Student: The target is a DUF2789 domain-containing protein from Gammaproteobacteria.

Target sequence: MEIHAHHPMQELFAQLGLNNSPAAIDRFIRTHQLRKEDGELYRAIFWTPAQAQLIKQAIDADSDWSESVDELDVLLRR

Starting antibody Fv: VH: QVQLVQSGAEVKKPGASVKVSCKAFGYTFTDYNIHWVRQAPGQGLEWVGWISRNSRTTRYAQKFQGRVTMTRDTSISTAYMELSRLRSDDTAVYYCARYNRRRGLVLDSWGQGTMVTVSS VL: DIQMTQSPSSVSASVGDRVTIACQASQYIYVLLNWYQQRPGKAPQLLIYKANSLESGVPSRFSGSGSGTDFTLTINSLQPEDFATYYCQQYYGGSLTFGGGTKLEIK

The two are predicted to dock like this:
Amino acid sequence: MEIHAHHPMQELFAQLGLNNSPAAIDRFIRTHQLRKEDGELYRAIFWTPAQAQLIKQAIDADSDWSESVDELDVLLRR
Amino acid sequence: QVQLVQSGAEVKKPGASVKVSCKAFGYTFTDYNIHWVRQAPGQGLEWVGWISRNSRTTRYAQKFQGRVTMTRDTSISTAYMELSRLRSDDTAVYYCARYNRRRGLVLDSWGQGTMVTVSS
Amino acid sequence: DIQMTQSPSSVSASVGDRVTIACQASQYIYVLLNWYQQRPGKAPQLLIYKANSLESGVPSRFSGSGSGTDFTLTINSLQPEDFATYYCQQYYGGSLTFGGGTKLEIK
């Protein structure tokens, strides 16, 4: 059985260069909120340029990371 | 209006295959993933799998791995689910549903369902 | 796979009653949970997304709450059109699983 390429939230945070402990992820979500009306996730001001590029490319290419990026997007929107 | 229209009911014998179609109207087909969910008579909803908007990625529930194939034809805005080596316990209504990534990862539009009956 | 345990499996209630349906995930799913309503012979319809957000056109008597592993759907002042089956559905981690459903019947 081939298990693709479902990247859990912890792996996404590591790829972004962020602390990926469960507590750190919960803290990130609590402190980096966006409104539903705010633009694309990659445009949020709290990303570094490299982080923004990774997020944009994940969605544009519909990569293996796109599911975790979408889940993060949902969690950050109020 | 967003609408998903599925192919008609099918009666099959054990060991056969079935291919259900799901034609999309009223939205840009290539912007959305398509999920398939089934429901045996009198039973709950069971996720079968999904196919990505660009057709490069599929994911199937473990119990269907090796028996299900999901495809899509973007030229006619149609998704397909093919289930092989049918058994009597595959008798169910099969739904396609649009997965809306932009509105919070929801199945926001469902087809009318396709009854597949597997009888010996 | 993340299992979703939904309770009760059925409930009898009268118009005007308050009904509460519970859903428990086998692991932490944040708020990545939706609720669907299914009337007999019809496809399911989205009711609540992201644990507590009402879909457009859904009456305010419906509400959702919870996070992590424990979630609740509440219907205040039950109406005749609310007699249906309700399903929770998680979407954390790239696969979907549904709860077993709760059939709401008229008393």

All structures, gains, losses and neutral effects here are computed, not measured.

Numbering each chain sequentially, the first trial swaps VH arginine 59 to serine, VL tyrosine 30 to aspartate and VL lysine 50 to glutamate. Would you keep it or drop it?

Tutor: Drop it; predicted binding suffers badly, and no reliable pose emerges. Originally, VH Arg59 forms a salt bridge with target Glu67, VL Tyr30 covers target Ile25, Ile29 and Leu75, and VL Lys50 hydrogen-bonds to the target backbone at Val74 and Arg77. Adding negative charge near an acidic site while uncovering a hydrophobic patch plausibly hurts. The starting design remains our template, the best so far.

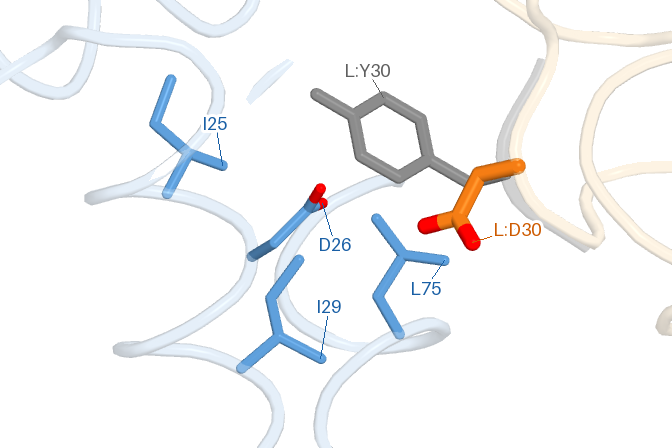
VL tyrosine 30 (gray) to aspartate (orange), overlaid on the earlier pose, with target Ile25, Ile29 and Leu75 (blue). The close-ups each come from a single predicted structure, whose polar contacts are dashed; the description keeps to bonds found in a majority of the models.

Student: What happens to binding with VH asparagine 54 to lysine, arginine 56 to glycine and threonine 57 to asparagine, plus VL valine 31 to alanine?

Tutor: Predicted binding improves, so this becomes the template. VH Asn54 only rested against target Asp62; lysine adds hydrogen bonds to that residue and the backbone of Asp60, and its charge should suit this acidic stretch. VH Asn57 now bonds to target His4, and the unchanged VH Ser55 to Asp62. VH position 56 and VL position 31 make little contact before or after, though no swap can be credited individually.

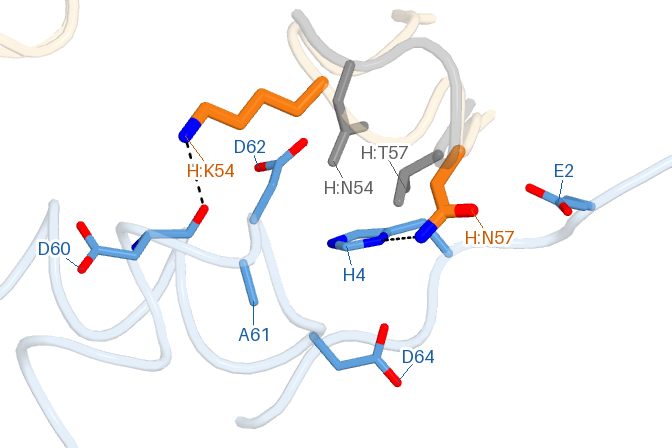
VH asparagine 54 to lysine and threonine 57 to asparagine, with target His4, Asp60 and Asp62.

Student: Does VL asparagine 52 to aspartate leave affinity intact?

Tutor: Yes, predicted affinity is intact. Neither side chain makes lasting contact with the target, which probably explains the tolerance. The template stays.

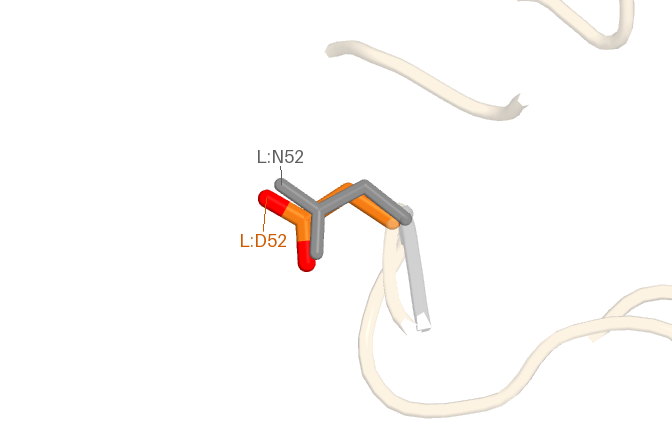
VL asparagine 52 to aspartate, with no target residue close enough to show.

Student: If we introduce VH arginine 102 to phenylalanine, VH valine 106 to aspartate and VL alanine 31 back to valine, should we expect improvement?

Tutor: Yes, improvement is expected, and all three enter the template. VH position 102 trades a salt bridge with target Glu40 for a glancing contact with Val74. VH position 106 stays off the target, and VL position 31 still grazes target Leu75. Those contacts don't explain the gain. It may be indirect, since VH Arg53 acquires a salt bridge with target Asp62.

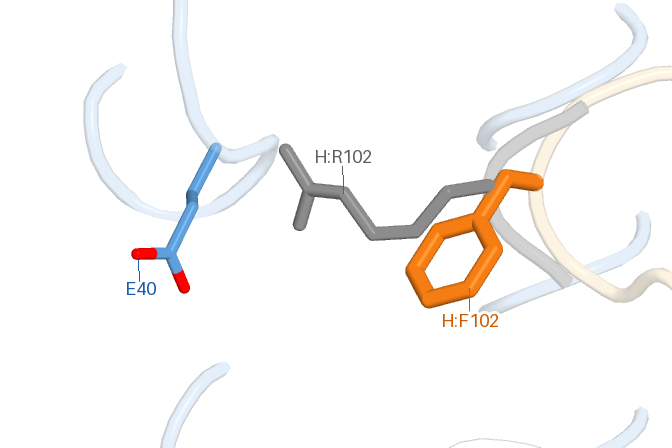
VH arginine 102 to phenylalanine, with target Glu40.

Student: Would you keep or drop a variant with VH tryptophan 50 to histidine, lysine 54 to tyrosine and leucine 105 to asparagine?

Tutor: Drop it; modelled binding suffers greatly. VH Leu105 fits against target Asp70, Glu71 and Val74, which the polar asparagine hardly reaches. VH Tyr54 loses lysine's charge and its bond to the target's Asp60 backbone. VH His50 hydrogen-bonds to target Glu67 where tryptophan packed. Lost packing and lost charge could both contribute.

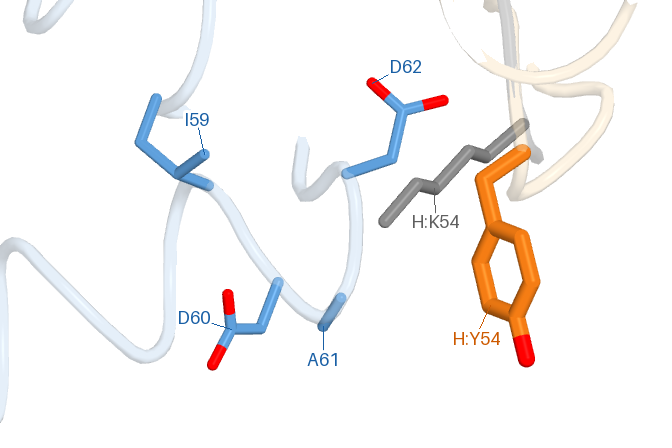
VH lysine 54 to tyrosine, with target Ile59 through Asp62.

Student: What happens when the binder carries VH lysine 54 to asparagine with VL valine 31 to serine, tyrosine 92 to leucine and glycine 94 to serine?

Tutor: Predicted binding deteriorates sharply. The ring of VL Tyr92 lies against target Met9 and Glu71, while leucine only brushes them. VH Asn54 loses the bond to target Asp60. VL Ser94 makes firmer contact with target His6 and VL Ser31 remains peripheral, so I suspect the lost ring and lysine.

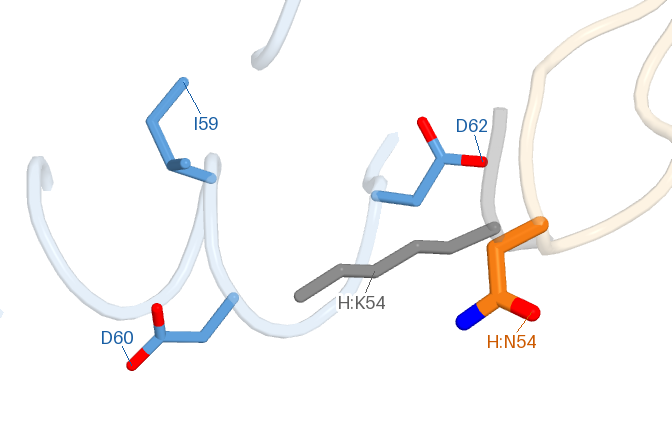
VH lysine 54 to asparagine, with target Ile59, Asp60 and Asp62.

Student: Is affinity intact after VH lysine 54 to glutamine with VL tyrosine 28 to leucine, tyrosine 91 to lysine and tyrosine 92 to glutamate?

Tutor: No, predicted affinity drops. VL Glu92 loses the packing against target Met9 and puts an acid near target Glu71, a likely repulsion. VH Gln54 keeps lysine's contacts but lacks its charge. VL Lys91 forms a salt bridge with target Glu67, and VL Leu28 loses a faint contact with target Asp26. The combined result can't tell us each swap's effect.

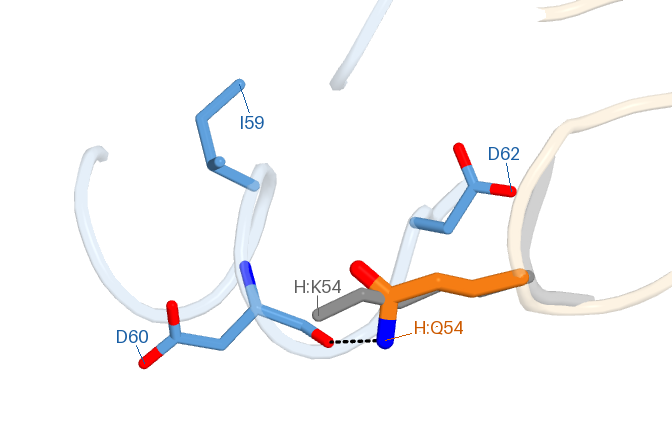
VH lysine 54 to glutamine, with target Ile59, Asp60 and Asp62.

Student: Should we expect VL serine 95 to threonine to improve the binder?

Tutor: No, expect no meaningful change. Neither residue steadily engages the target, so the extra methyl group seems to have nothing to contribute. The template keeps serine.

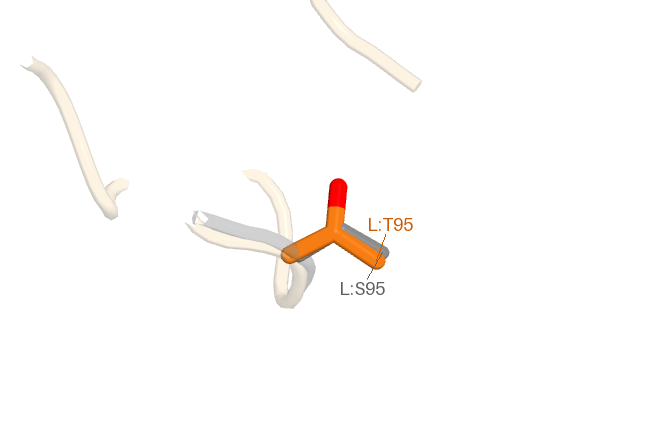
VL serine 95 to threonine, with no target residue close enough to show.

Student: Would you keep or drop VH serine 55 to threonine?

Tutor: Either way; computed binding hardly shifts, and the template stays. Serine hydrogen-bonds to target Asp62, whereas threonine just skims Ala61 and Asp62. VH Arg53 also loses its salt bridge, and VH Lys54 its bond to target Asp60. New packing elsewhere, including VL Leu32 against target Val74, may compensate, or these bonds may be worth less than they appear.

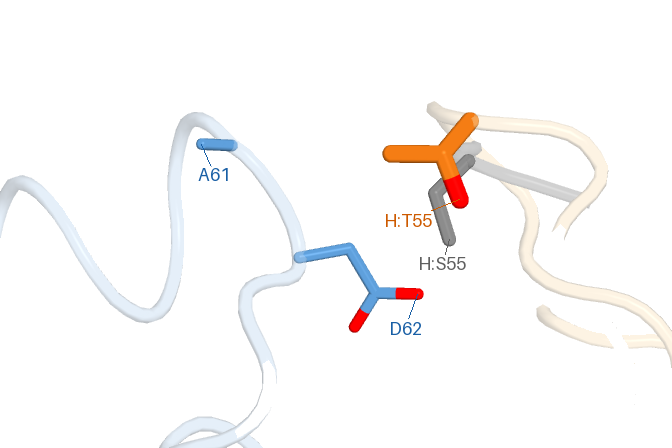
VH serine 55 to threonine, with target Ala61 and Asp62.

Student: What happens to binding with VH lysine 54 to arginine, phenylalanine 102 to asparagine and arginine 103 to asparagine?

Tutor: It is predicted to deteriorate. VH Arg54 bonds to the target backbone at Ile59 as well as Asp60, but neighboring VH Arg53 loses contacts with Ile59 and Asp62. Perhaps the bulkier arginine competes with its neighbor. VH positions 102 and 103 also shift from grazing target Val74 toward Lys36, and a positive charge is lost, so the cause remains open.

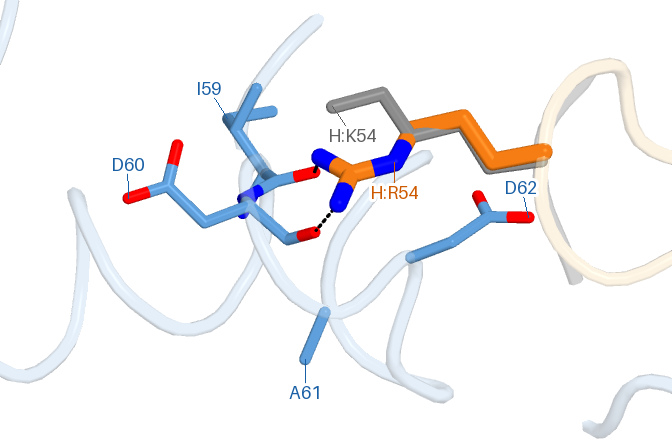
VH lysine 54 to arginine, with target Ile59 through Asp62.

Student: Is affinity intact with VH lysine 54 to asparagine and glycine 104 to asparagine, plus VL leucine 32 to phenylalanine and glutamate 55 to glutamine?

Tutor: No, modelled affinity drops. VH Asn54 again lacks the bond to target Asp60, and VH Asn104 loses glycine's light contact with target Val74. VL Phe32 spreads from target Leu75 onto Glu71 and Val74, while VL position 55 stays out of contact. Broader coverage at one position doesn't guarantee a better design.

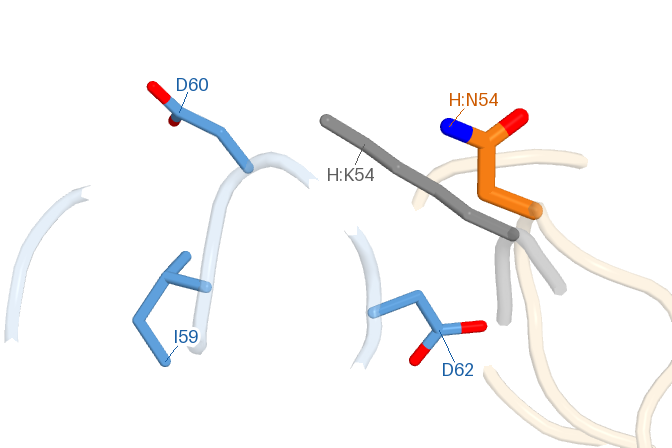
VH lysine 54 to asparagine, beside target Ile59, Asp60 and Asp62.

Student: If we introduce VH arginine 59 to tyrosine, arginine 101 to tyrosine and phenylalanine 102 to isoleucine, should we expect improvement?

Tutor: No, expect a steep decline, with no dependable pose to inspect. In the template, VH Arg59 pairs with target Glu67 and VH Arg101 with target Asp70, while VH Phe102 scarcely meets the target. Neutral tyrosines cannot replace those salt bridges, which may explain the loss, though the two needn't matter equally.

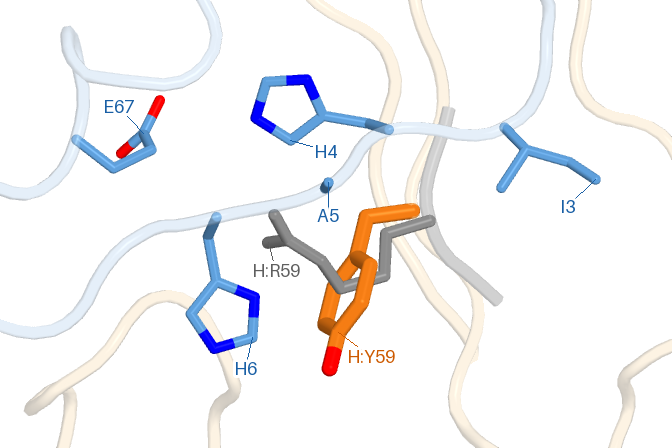
VH arginine 59 to tyrosine, with target His4, His6 and Glu67.

Student: Would you keep or drop VL tyrosine 91 to lysine on its own?

Tutor: Keep it; predicted binding improves, making this the template. Tyrosine leaned on target Glu67 and hydrogen-bonded to it. Lysine forms a salt bridge instead, probably a better match for that acid. This same swap appeared in the weaker variant carrying VL Glu92, so its companions evidently masked a benefit.

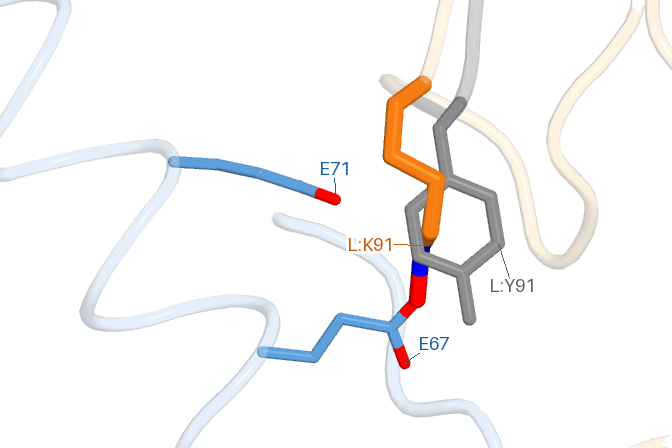
VL tyrosine 91 to lysine, with target Glu67 and Glu71.

Student: What happens with VH tryptophan 50 to lysine, arginine 101 to lysine and arginine 103 to tryptophan, plus VL leucine 32 to valine?

Tutor: Computed binding deteriorates. VH Lys101 keeps the salt bridge with target Asp70 but loses contact with Ile59, and the shorter VL Val32 holds target Leu75 without reaching Val74. VH Lys50 exchanges packing against target His4 for a bridge to Glu67, while VH Trp103 settles against target Lys36. Extra charge pairing apparently doesn't make up for the packing lost.

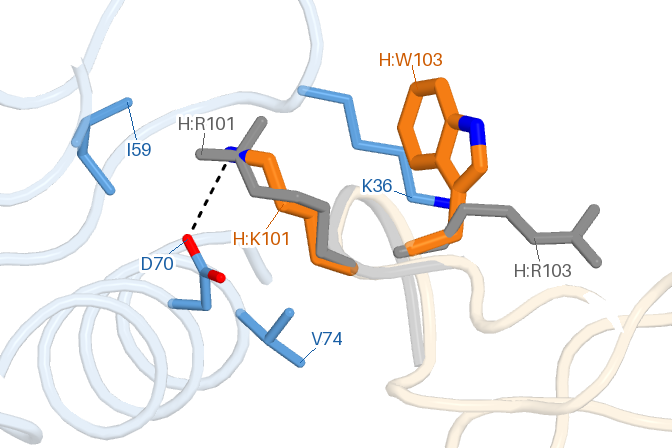
VH arginine 101 to lysine and arginine 103 to tryptophan, with target Lys36, Ile59, Asp70 and Val74.

Student: Do VL tyrosine 30 to isoleucine, lysine 91 to arginine and glycine 94 to tyrosine leave affinity intact?

Tutor: No, predicted affinity drops a long way. VL Ile30 retains target Leu75 but loses Ile29. Yet VL Arg91 bridges both target Glu67 and Glu71, and VL Tyr94 reaches target His6, Pro8 and Glu11. VH Trp50 and Asn57 lose their packing against target His4, so the new bulk may displace the target's N-terminal segment. The contacts only partly explain so large a fall.

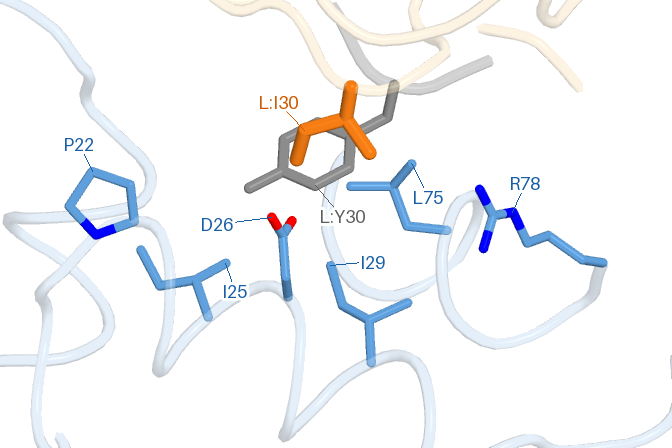
VL tyrosine 30 to isoleucine, with target Ile25, Ile29 and Leu75.

Student: Should we expect improvement from VH arginine 59 to tyrosine alone?

Tutor: No, expect no meaningful change, so the template keeps arginine. Tyrosine gives up the bridge to target Glu67 and the bonds to His4 and Ala5, but rests against His4 and bonds to target Asp64. That seems an even trade, and it turns suspicion toward VH Arg101 in the earlier trial that replaced both arginines.

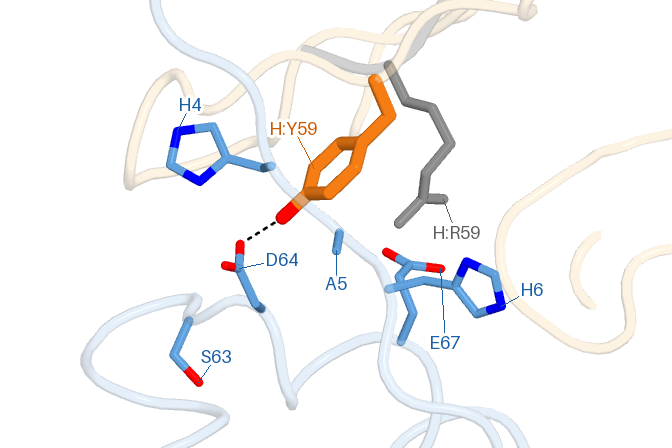
VH arginine 59 to tyrosine, with target His4, Asp64 and Glu67.

Student: Would you keep or drop VH threonine 58 to valine, arginine 101 to tyrosine and glycine 104 to tyrosine?

Tutor: Drop them; predicted binding suffers heavily. VH Tyr101 still touches target Asp70 but loses the salt bridge and the contact with Ile59. VH Arg53 also loses bonds to target Ile59 and Asp62. VH Val58 preserves the backbone pairing with target Glu2 and His4, and VH Tyr104 presses against target Val74. Losing Arg101 is a plausible cause, as is replacing a flexible glycine.

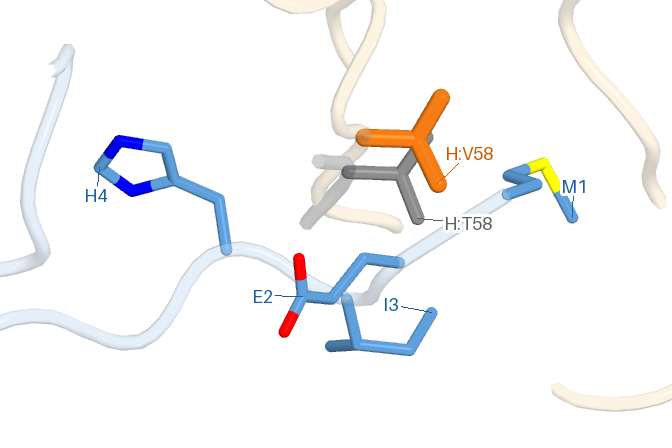
VH threonine 58 to valine, with target Met1 through His4.

Student: What happens to binding with just VH glycine 104 to leucine?

Tutor: It is predicted to deteriorate. Glycine lightly touches target Val74, whereas leucine finds no lasting contact, and VH Arg59 loses contacts with target Ala5 and His6. Glycine may allow a loop shape that larger residues disturb, consistent with the declines in the variants carrying asparagine or tyrosine here.

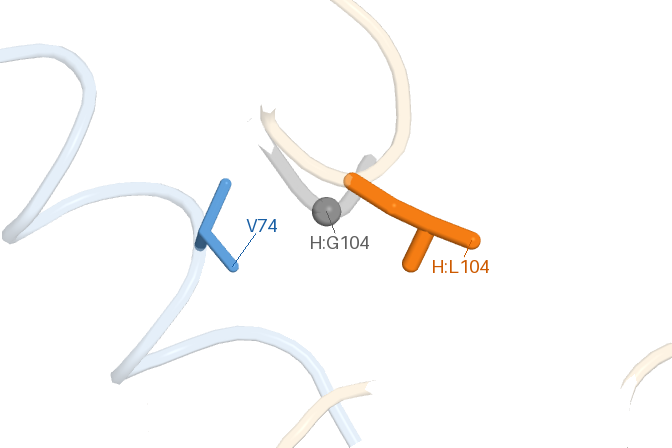
VH glycine 104 to leucine, with target Val74.

Student: Which design comes out best overall?

Tutor: The template with VH Lys54, Gly56, Asn57, Phe102 and Asp106, plus VL Lys91. It is predicted to bind far better than the start, with a confidently modelled interface.

Final design: VH: QVQLVQSGAEVKKPGASVKVSCKAFGYTFTDYNIHWVRQAPGQGLEWVGWISRKSGNTRYAQKFQGRVTMTRDTSISTAYMELSRLRSDDTAVYYCARYNRFRGLDLDSWGQGTMVTVSS VL: DIQMTQSPSSVSASVGDRVTIACQASQYIYVLLNWYQQRPGKAPQLLIYKANSLESGVPSRFSGSGSGTDFTLTINSLQPEDFATYYCQQKYGGSLTFGGGTKLEIK

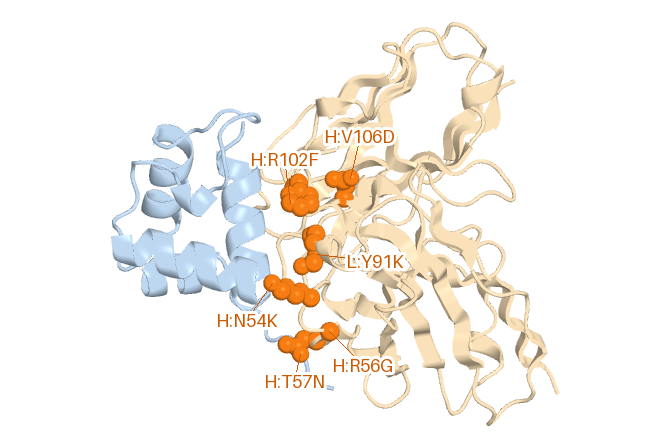
The final complex, with the target pale blue, the binder pale orange and side chains that differ from the start as orange spheres.

Student: What does this target want from a binder?

Tutor: The predictions favor well-placed positive charges facing its acids. The clearest case is VL Lys91 against target Glu67. They also favor VH Arg101 against target Asp70 and Ile59, and VH Lys54 alongside Arg53 at target Asp60 and Asp62, although none of those three is tested alone. Nearby, small polar VH Ser52 and Ser55 bond to Asp62, while VH Asn57, Thr58 and Arg59 hold the target's N-terminal segment. Threonine is tolerated at VH position 55, and tyrosine at 59.

Around those charges, the favored designs keep aromatic and hydrophobic packing: VL Tyr30 on target Ile29 and Leu75, VL Leu32 and VH Leu105 on target Val74, VL Tyr92 on target Met9, and VH Trp50 on target His4.

The predictions argue against replacing VH Gly104. Less directly, through combined swaps, they disfavor acids at the contact surface, smaller or more polar residues at the packing positions, and giving up VH Lys54 or Arg101, even for another positive side chain.